Student: The target is a YbaB/EbfC family nucleoid-associated protein from Pseudonocardia: MDGTEWLRDYQQRVAHIGQRAKQAQDALAGLTATASSASGVVTVTVNAAGALTRISFTEQSEELSRPRLAEAVLEASRKAHAEVARRSADALRPVVGGTATERYLTGQLPREPAAGSAEWEQQVRR

The starting minibinder is: PSKLDRFERAFREAFRRALRAAGLPGATIRVTREGGDLTIEVDDADASNPAFREALRVALESLND

The predicted pose of the binder on its target:
Amino acid sequence: MDGTEWLRDYQQRVAHIGQRAKQAQDALAGLTATASSASGVVTVTVNAAGALTRISFTEQSEELSRPRLAEAVLEASRKAHAEVARRSADALRPVVGGTATERYLTGQLPREPAAGSAEWEQQVRR
Amino acid sequence: PSKLDRFERAFREAFRRALRAAGLPGATIRVTREGGDLTIEVDDADASNPAFREALRVALESLND
Repeated sequence: MDGTEWLRDYQQRVAHIGQRAKQAQDALAGLTATASSASGVVTVTVNAAGALTRISFTEQSEELSRPRLAEAVLEASRKAHAEVARRSADALRPVVGGTATERYLTGQLPREPAAGSAEWEQQVRR
Repeated sequence: PSKLDRFERAFREAFRRALRAAGLPGATIRVTREGGDLTIEVDDADASNPAFREALRVALESLND
């Protein structure tokens, strides 16, 4: 098989992946997730691209120092990002099938889902 | 002024500076105050940029003295 034939076959496989990616984007349109800090004084909304679009602070947040407010925003953001990733995986499951869906979406999740998230959260709290 | 008012002011200044440094000088931040709650909203297009999240983190950390 010469290099030209190999390249054309690879390009055709890439084109099929592109069609699936478009279907995935359509399934994710409008998905958001909202999460709060542990204390409940900060709430964050994240879209399917993982972008933070809204931050809300309750009146009780005035009792927090600036470092605590910053930690609360980051905590809520991480929770919302994890939740939107889970909702995105669920939304894509009917589009792309079972095992393929999990491998594709796992590439967008933390390398060590539960352990990595807990370790990182502990480092931020300290 | 309340601690939240001071935070809002300091955050706006720090975030605008961080956005400029990240190459997003035109990003829009809307801030509203209702019933004691403070809400900050960002246009979806700006919020979708990965540099935006990093600018937010930098701005928040700059306030930690």

Tutor: All structures and binding outcomes here are computed predictions, with no affinity measurements behind them.

Student: The first round changes the binder's leucine 38 to arginine. Leu38, in strand 2, pairs backbones with target Phe57 and rests against its ring. What happens?

Tutor: It is expected to help, so this design becomes the incumbent. Arg38 keeps the backbone pairing but loses the ring contact, and binder Arg33 loses its salt bridge to target Glu62. These contacts don't explain the gain.

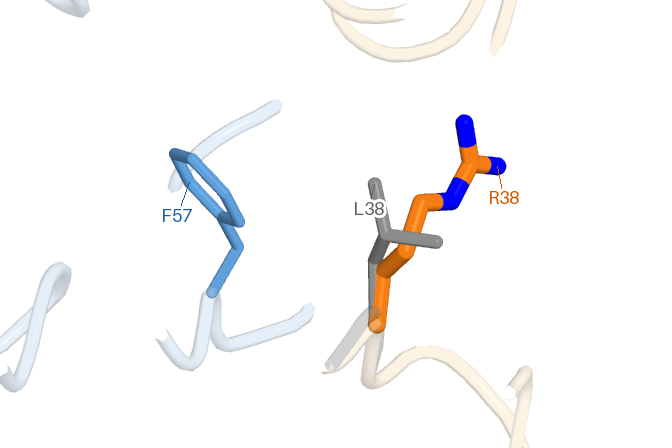
Leucine 38 to arginine beside target Phe57, with the old side chain gray, the new one orange and the target blue. Only one of the repeated predictions is pictured each time, with dashes for its possible hydrogen bonds; some don't hold up in repeat predictions, and the text doesn't count them.

Student: What about arginine 53 to leucine, in helix 3? The arginine hydrogen-bonds to target Ala49's backbone and touches Ala51.

Tutor: That is expected to hurt, and the incumbent stays. The binder repositions, with Leu53 only grazing target Leu52, Leu74, Ser77 and His81. Leucine may offer too little packing to repay the disturbance.

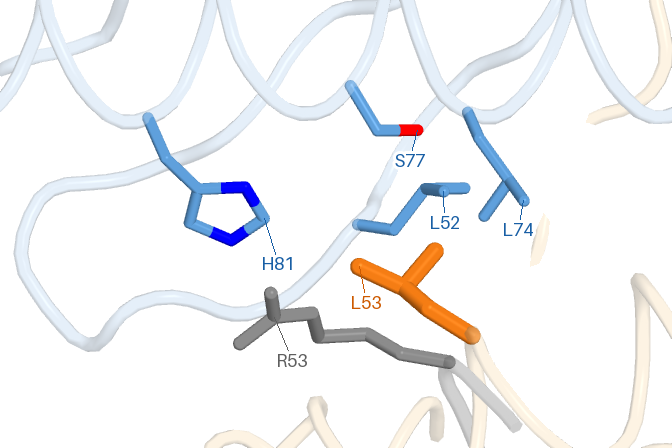
Arginine 53 to leucine near target Leu52, Leu74, Ser77 and His81, with the old binder overlaid on the new pose.

Student: Next come lysine 3 to histidine and phenylalanine 11 to tyrosine in helix 1, plus isoleucine 40 to leucine in strand 2. Lys3 contacts target Glu62, Phe11 has no lasting partner, and Ile40 pairs with target Ile55's backbone and touches Phe57.

Tutor: Together they are expected to help, and all carry forward. His3 meets target Ser65 and hydrogen-bonds to Arg66, Tyr11 reaches target Ile55, and Leu40 keeps its predecessor's contacts. Binder Arg38 also gains a salt bridge to target Glu62. Better coverage of the hydrophobic strand may contribute, but no substitution can be singled out.

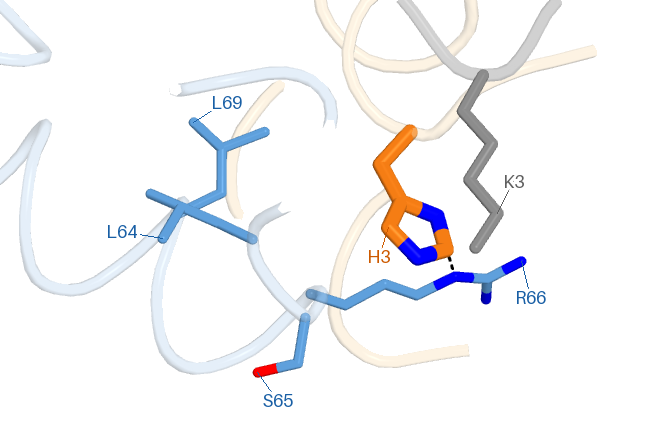
Lysine 3 to histidine near target Leu64, Ser65, Arg66 and Leu69, with the old binder overlaid.

Student: Then histidine 3 to arginine, arginine 6 to lysine and tyrosine 11 to phenylalanine? His3 and Tyr11 have the contacts just described, and Arg6 lies against target Arg66, a like charge.

Tutor: The incumbent holds, as this set is expected to hurt. Arg3 moves to target Glu62, Glu63 and Leu64, while Lys6 and Phe11 find no stable partners. Binder Arg38's salt bridge also disappears, and these losses may outweigh the relief from charge repulsion.

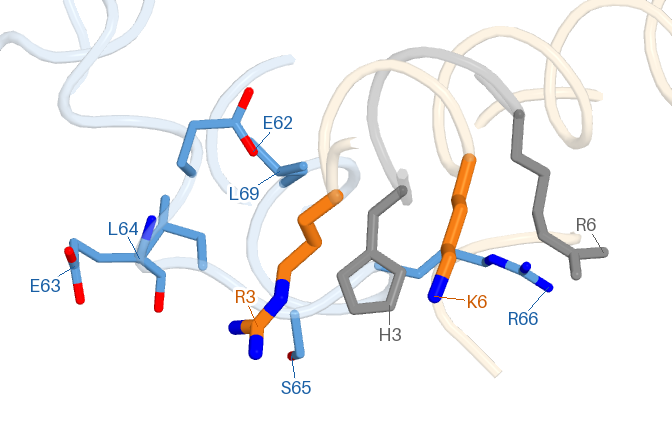
Histidine 3 to arginine and arginine 6 to lysine, with target Glu62 through Arg66 and Leu69.

Student: Consider aspartate 37 to tyrosine, arginine 38 to lysine, glutamate 41 to tyrosine and leucine 60 to proline. The strand residues contact target Arg54, Phe57, Thr58, Glu59 and Glu62, while Leu60, in helix 3, touches target Ala70, Val73 and Leu74.

Tutor: They are expected to hurt badly and are dropped. No reliable complex emerges. Proline lacks the backbone hydrogen a helix needs, making it a suspect, though the strand changes could matter too.

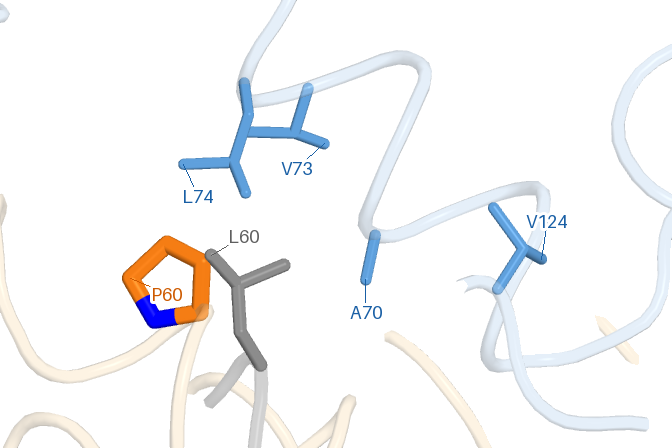
Leucine 60 to proline, with target Ala70, Val73, Leu74 and Val124.

Student: And leucine 40 to methionine? Leu40 pairs with target Ile55's backbone and leans on Phe57.

Tutor: Little difference is expected, so leucine stays. Met40 keeps both contacts and adds side-chain packing with target Ile55, which binder Tyr11 gives up. One hydrophobic contact seems to replace another.

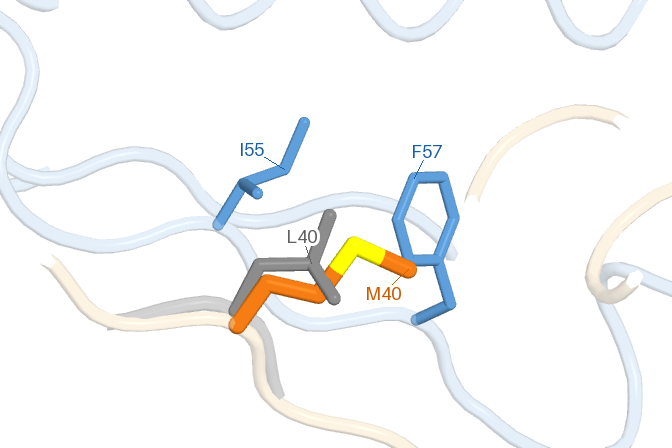
Leucine 40 to methionine beside target Ile55 and Phe57.

Student: How about histidine 3 to tyrosine, leucine 4 to alanine and arginine 53 to glycine? His3 meets target Ser65 and Arg66; Leu4 touches target Phe57, Glu62 and Leu69; and Arg53 now reaches target Trp120 and Gln123.

Tutor: The expected effect is roughly neutral, leaving the incumbent in place. The binder reseats, with Tyr3 and Ala4 against target Glu62 and Gly53 out of contact. Binder Phe7 gains target Leu69 and Tyr11 gains Phe57 and Val73, perhaps offsetting the losses.

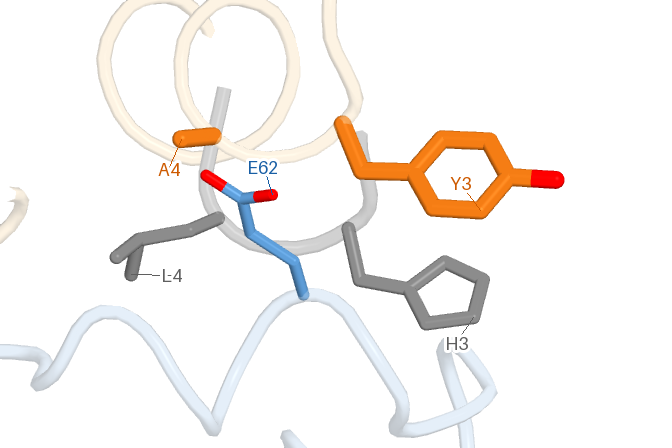
Leucine 4 to alanine and histidine 3 to tyrosine near target Glu62, with the old binder overlaid.

Student: What of asparagine 64 to glutamine? This loop residue has no regular target partner.

Tutor: The longer side chain is expected to hurt, so it is set aside. Gln64 does reach target Leu74, but that doesn't explain the decline. An added contact need not be a gain.

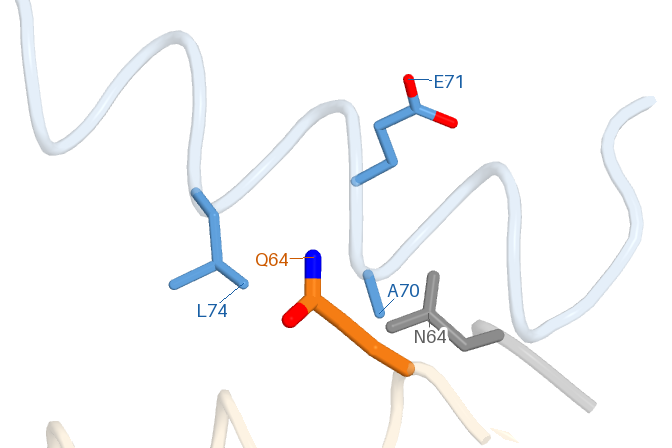
Asparagine 64 to glutamine near target Ala70, Glu71 and Leu74, with the old binder overlaid.

Student: Take leucine 4 to alanine, phenylalanine 7 to tryptophan, phenylalanine 52 to tryptophan and leucine 63 to proline. In helix 1, Leu4 touches target Phe57, Glu62 and Leu69, and Phe7 touches Phe57 and Val73. In helix 3, Phe52 meets target Ala51 and Leu52, and Leu63 meets Leu69 and Ala70.

Tutor: This combination is expected to hurt greatly and is discarded. Ala4 and Trp52 make hydrogen bonds involving backbone, to target Glu62 and Leu52 respectively. Trp7 touches target Leu69, and Pro63 just brushes Arg66. Thinner hydrophobic packing and a distorted helix end are plausible causes.

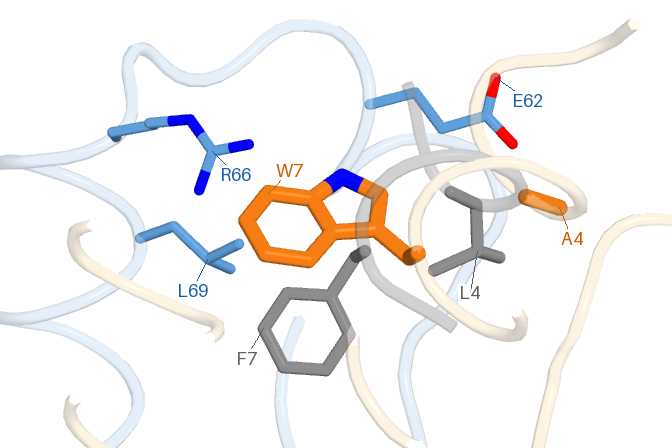
Phenylalanine 7 to tryptophan and leucine 4 to alanine near target Glu62, Arg66 and Leu69, with the old binder overlaid.

Student: Now histidine 3 to lysine, leucine 19 to alanine, arginine 38 to leucine and asparagine 64 to aspartate. His3 contacts target Ser65 and Arg66, and Arg38 pairs with target Phe57 and bridges to Glu62. Leu19, in helix 1, and Asn64 lack partners.

Tutor: These are expected to help, giving a new incumbent. The binder settles differently: Lys3 touches target Glu62 and hydrogen-bonds to Leu64's backbone, Leu38 regains target Phe57's ring, Asp64 skims target Pro67 and Ala70, and Ala19 stays clear. Binder Tyr11 gains target Phe57 and Leu69, and Arg6 leaves target Arg66. Better packing and less repulsion may both contribute. Since positions 3 and 38 revert, their best residues may depend on context.

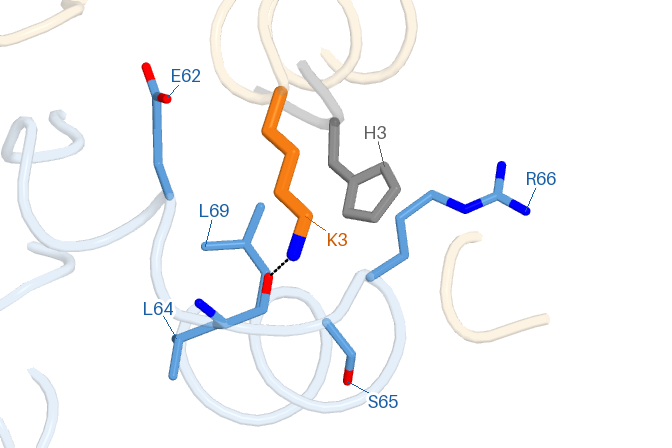
Histidine 3 to lysine, with target Glu62, Leu64, Ser65, Arg66 and Leu69.

Student: What does alanine 27 to serine do? Ala27 sits in a loop, without a consistent target contact.

Tutor: It is expected to hurt, so alanine remains. Ser27 finds no partner either, and target Ile55 trades binder Leu60 for Leu40. Any cause is probably indirect; the contacts don't reveal it.

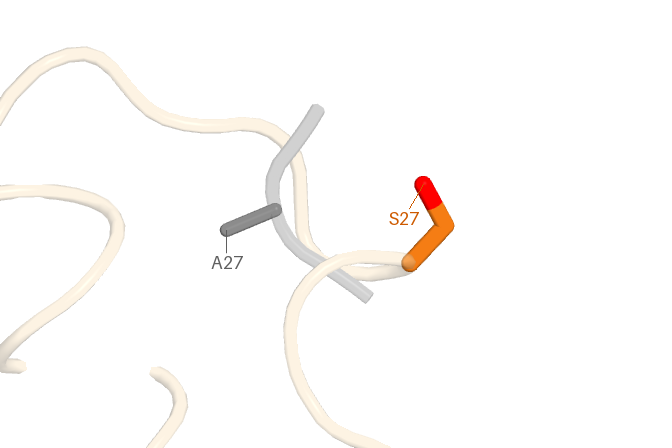
Alanine 27 to serine, with the old binder overlaid and no target residue near enough to draw.

Student: Suppose we change phenylalanine 7 to leucine, leucine 40 to lysine, glutamate 54 to tyrosine and leucine 60 to threonine. Phe7 touches target Leu69, Leu40 contacts target Ile55 and Phe57, Leu60 touches Ile55, and Glu54, in helix 3, has no partner.

Tutor: Expect that to hurt severely; the incumbent stands. No dependable binding arrangement is predicted. Putting a charge at 40 and a small polar residue at 60 probably suits this hydrophobic patch poorly, though neither is tested alone.

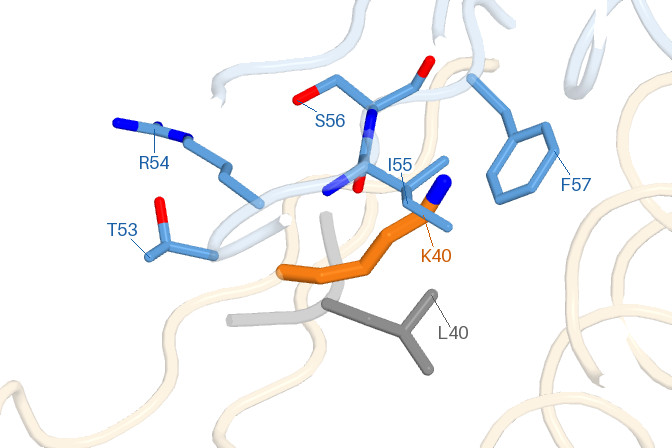
Leucine 40 to lysine beside target Thr53 through Phe57, with the variant laid onto the earlier pose.

Student: And tyrosine 11 to asparagine, leucine 38 to glutamate, alanine 47 to glutamine and leucine 63 to arginine? Tyr11 covers target Phe57, Leu69 and Val73; Leu38 contacts target Phe57; Ala47, in helix 2, touches target Thr53; and Leu63 grazes target Ala70.

Tutor: They are expected to hurt heavily, and none is kept. The complex cannot be modelled with confidence. Losing the aromatic cover could be costly, and Glu38 might repel target Glu62.

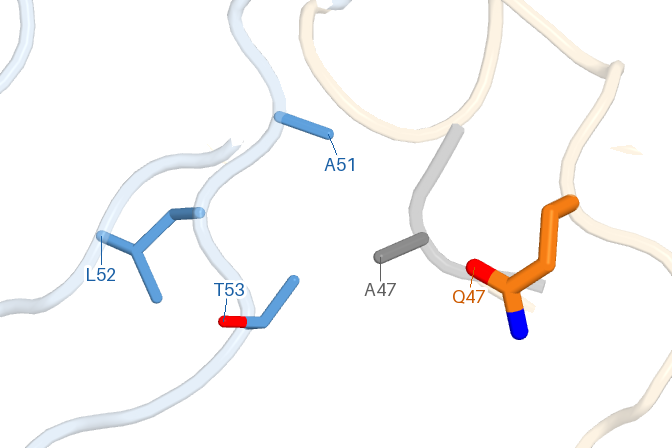
Alanine 47 to glutamine near target Ala51, Leu52 and Thr53, with the variant laid onto the earlier pose.

Student: How does glutamate 61 to aspartate fare? Glu61, in helix 3, lies against target Leu74.

Tutor: Shortening it is expected to hurt, so glutamate stays. Asp61 scarcely reaches target Leu74, and target Ile55 again trades binder Leu60 for Leu40. With charge unchanged, reach or aspartate's weaker helix preference probably matters.

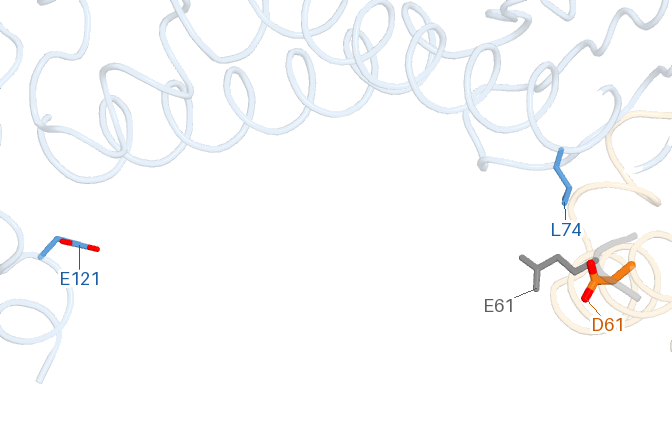
Glutamate 61 to aspartate, with target Leu74 and Glu121.

Student: Next are leucine 4 to lysine, glycine 36 to lysine, arginine 53 to tryptophan and leucine 56 to valine. Leu4 touches target Glu62, and loop residue Gly36 pairs backbones with target Glu59. In helix 3, Arg53 meets target Gly50 and Ala51, and Leu56 meets Leu52.

Tutor: The group is expected to hurt sharply and goes no further. The binder moves, both lysines lie against target Glu59, Trp53 meets target Leu52, and Val56 loses contact. Position 36 also loses its backbone pairing, which may depend on glycine's flexibility.

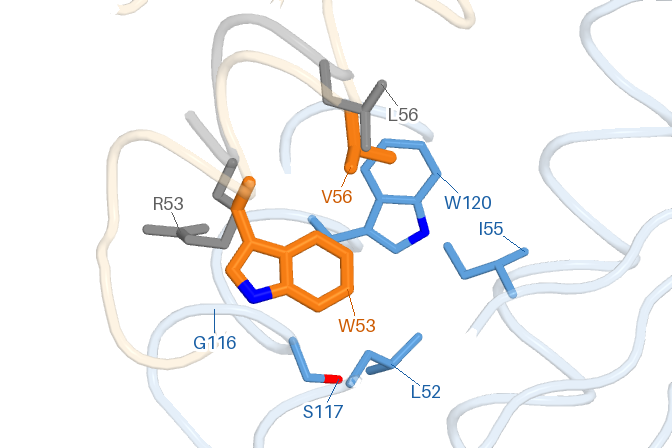
Arginine 53 to tryptophan and leucine 56 to valine near target Leu52, Ile55 and Trp120, with the old binder overlaid.

Student: What about arginine 53 to tyrosine alone, starting from those Gly50 and Ala51 contacts?

Tutor: This is expected to hurt, and arginine is retained. Tyr53 hydrogen-bonds to the backbones of target Gly50 and Leu52 and rests on Leu52. But the binder tilts into another position, with Phe7 and Tyr11 losing target Leu69, and Tyr11 also losing Phe57. A local gain apparently costs packing elsewhere.

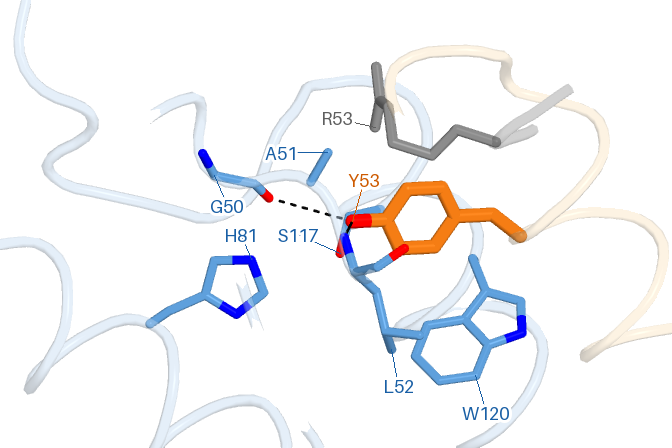
Arginine 53 to tyrosine near target Gly50, Ala51 and Leu52, with the old binder overlaid.

Student: Which design is best overall?

Tutor: The incumbent from round ten, predicted to bind far better than the start, with a confidently modelled interface. Its net substitutions are phenylalanine 11 to tyrosine, leucine 19 to alanine, isoleucine 40 to leucine and asparagine 64 to aspartate.

Its sequence is: PSKLDRFERAYREAFRRAARAAGLPGATIRVTREGGDLTLEVDDADASNPAFREALRVALESLDD

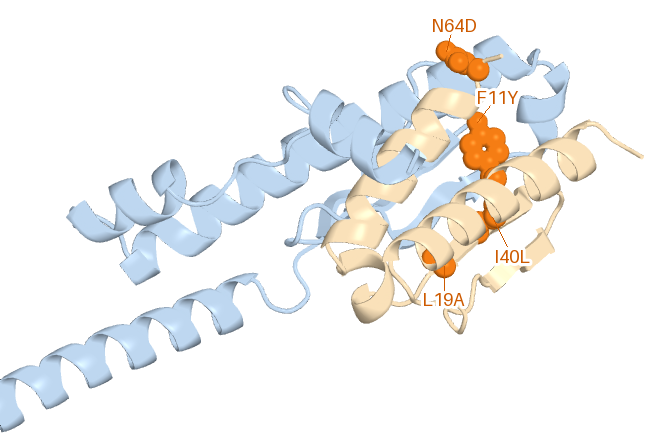
The final complex, with the target pale blue, the binder pale orange and side chains that differ from the start as orange spheres.

Student: So what does this target want?

Tutor: The predictions favor backbone pairing from binder Gly36, Leu38, Leu40 and Val42 to target Glu59, Phe57, Ile55 and Thr53, respectively. Around that strand, they favor hydrophobic cover: binder Phe7 and Tyr11 over the target's Phe57, Leu69 and Val73 patch, Phe15 and Leu60 on target Ile55, and Leu56 on target Leu52. Position 40 takes leucine or methionine, while 38 accepts leucine or arginine, depending on context. At the edges, long charged side chains suit binder positions 53 and 61.

They disfavor leucine or tyrosine at 53, aspartate at 61, serine at 27 and glutamine at 64. Less certainly, since these come only in combinations, they argue against prolines in helix 3, replacing Gly36, and small polar or charged residues at 11, 40 and 60.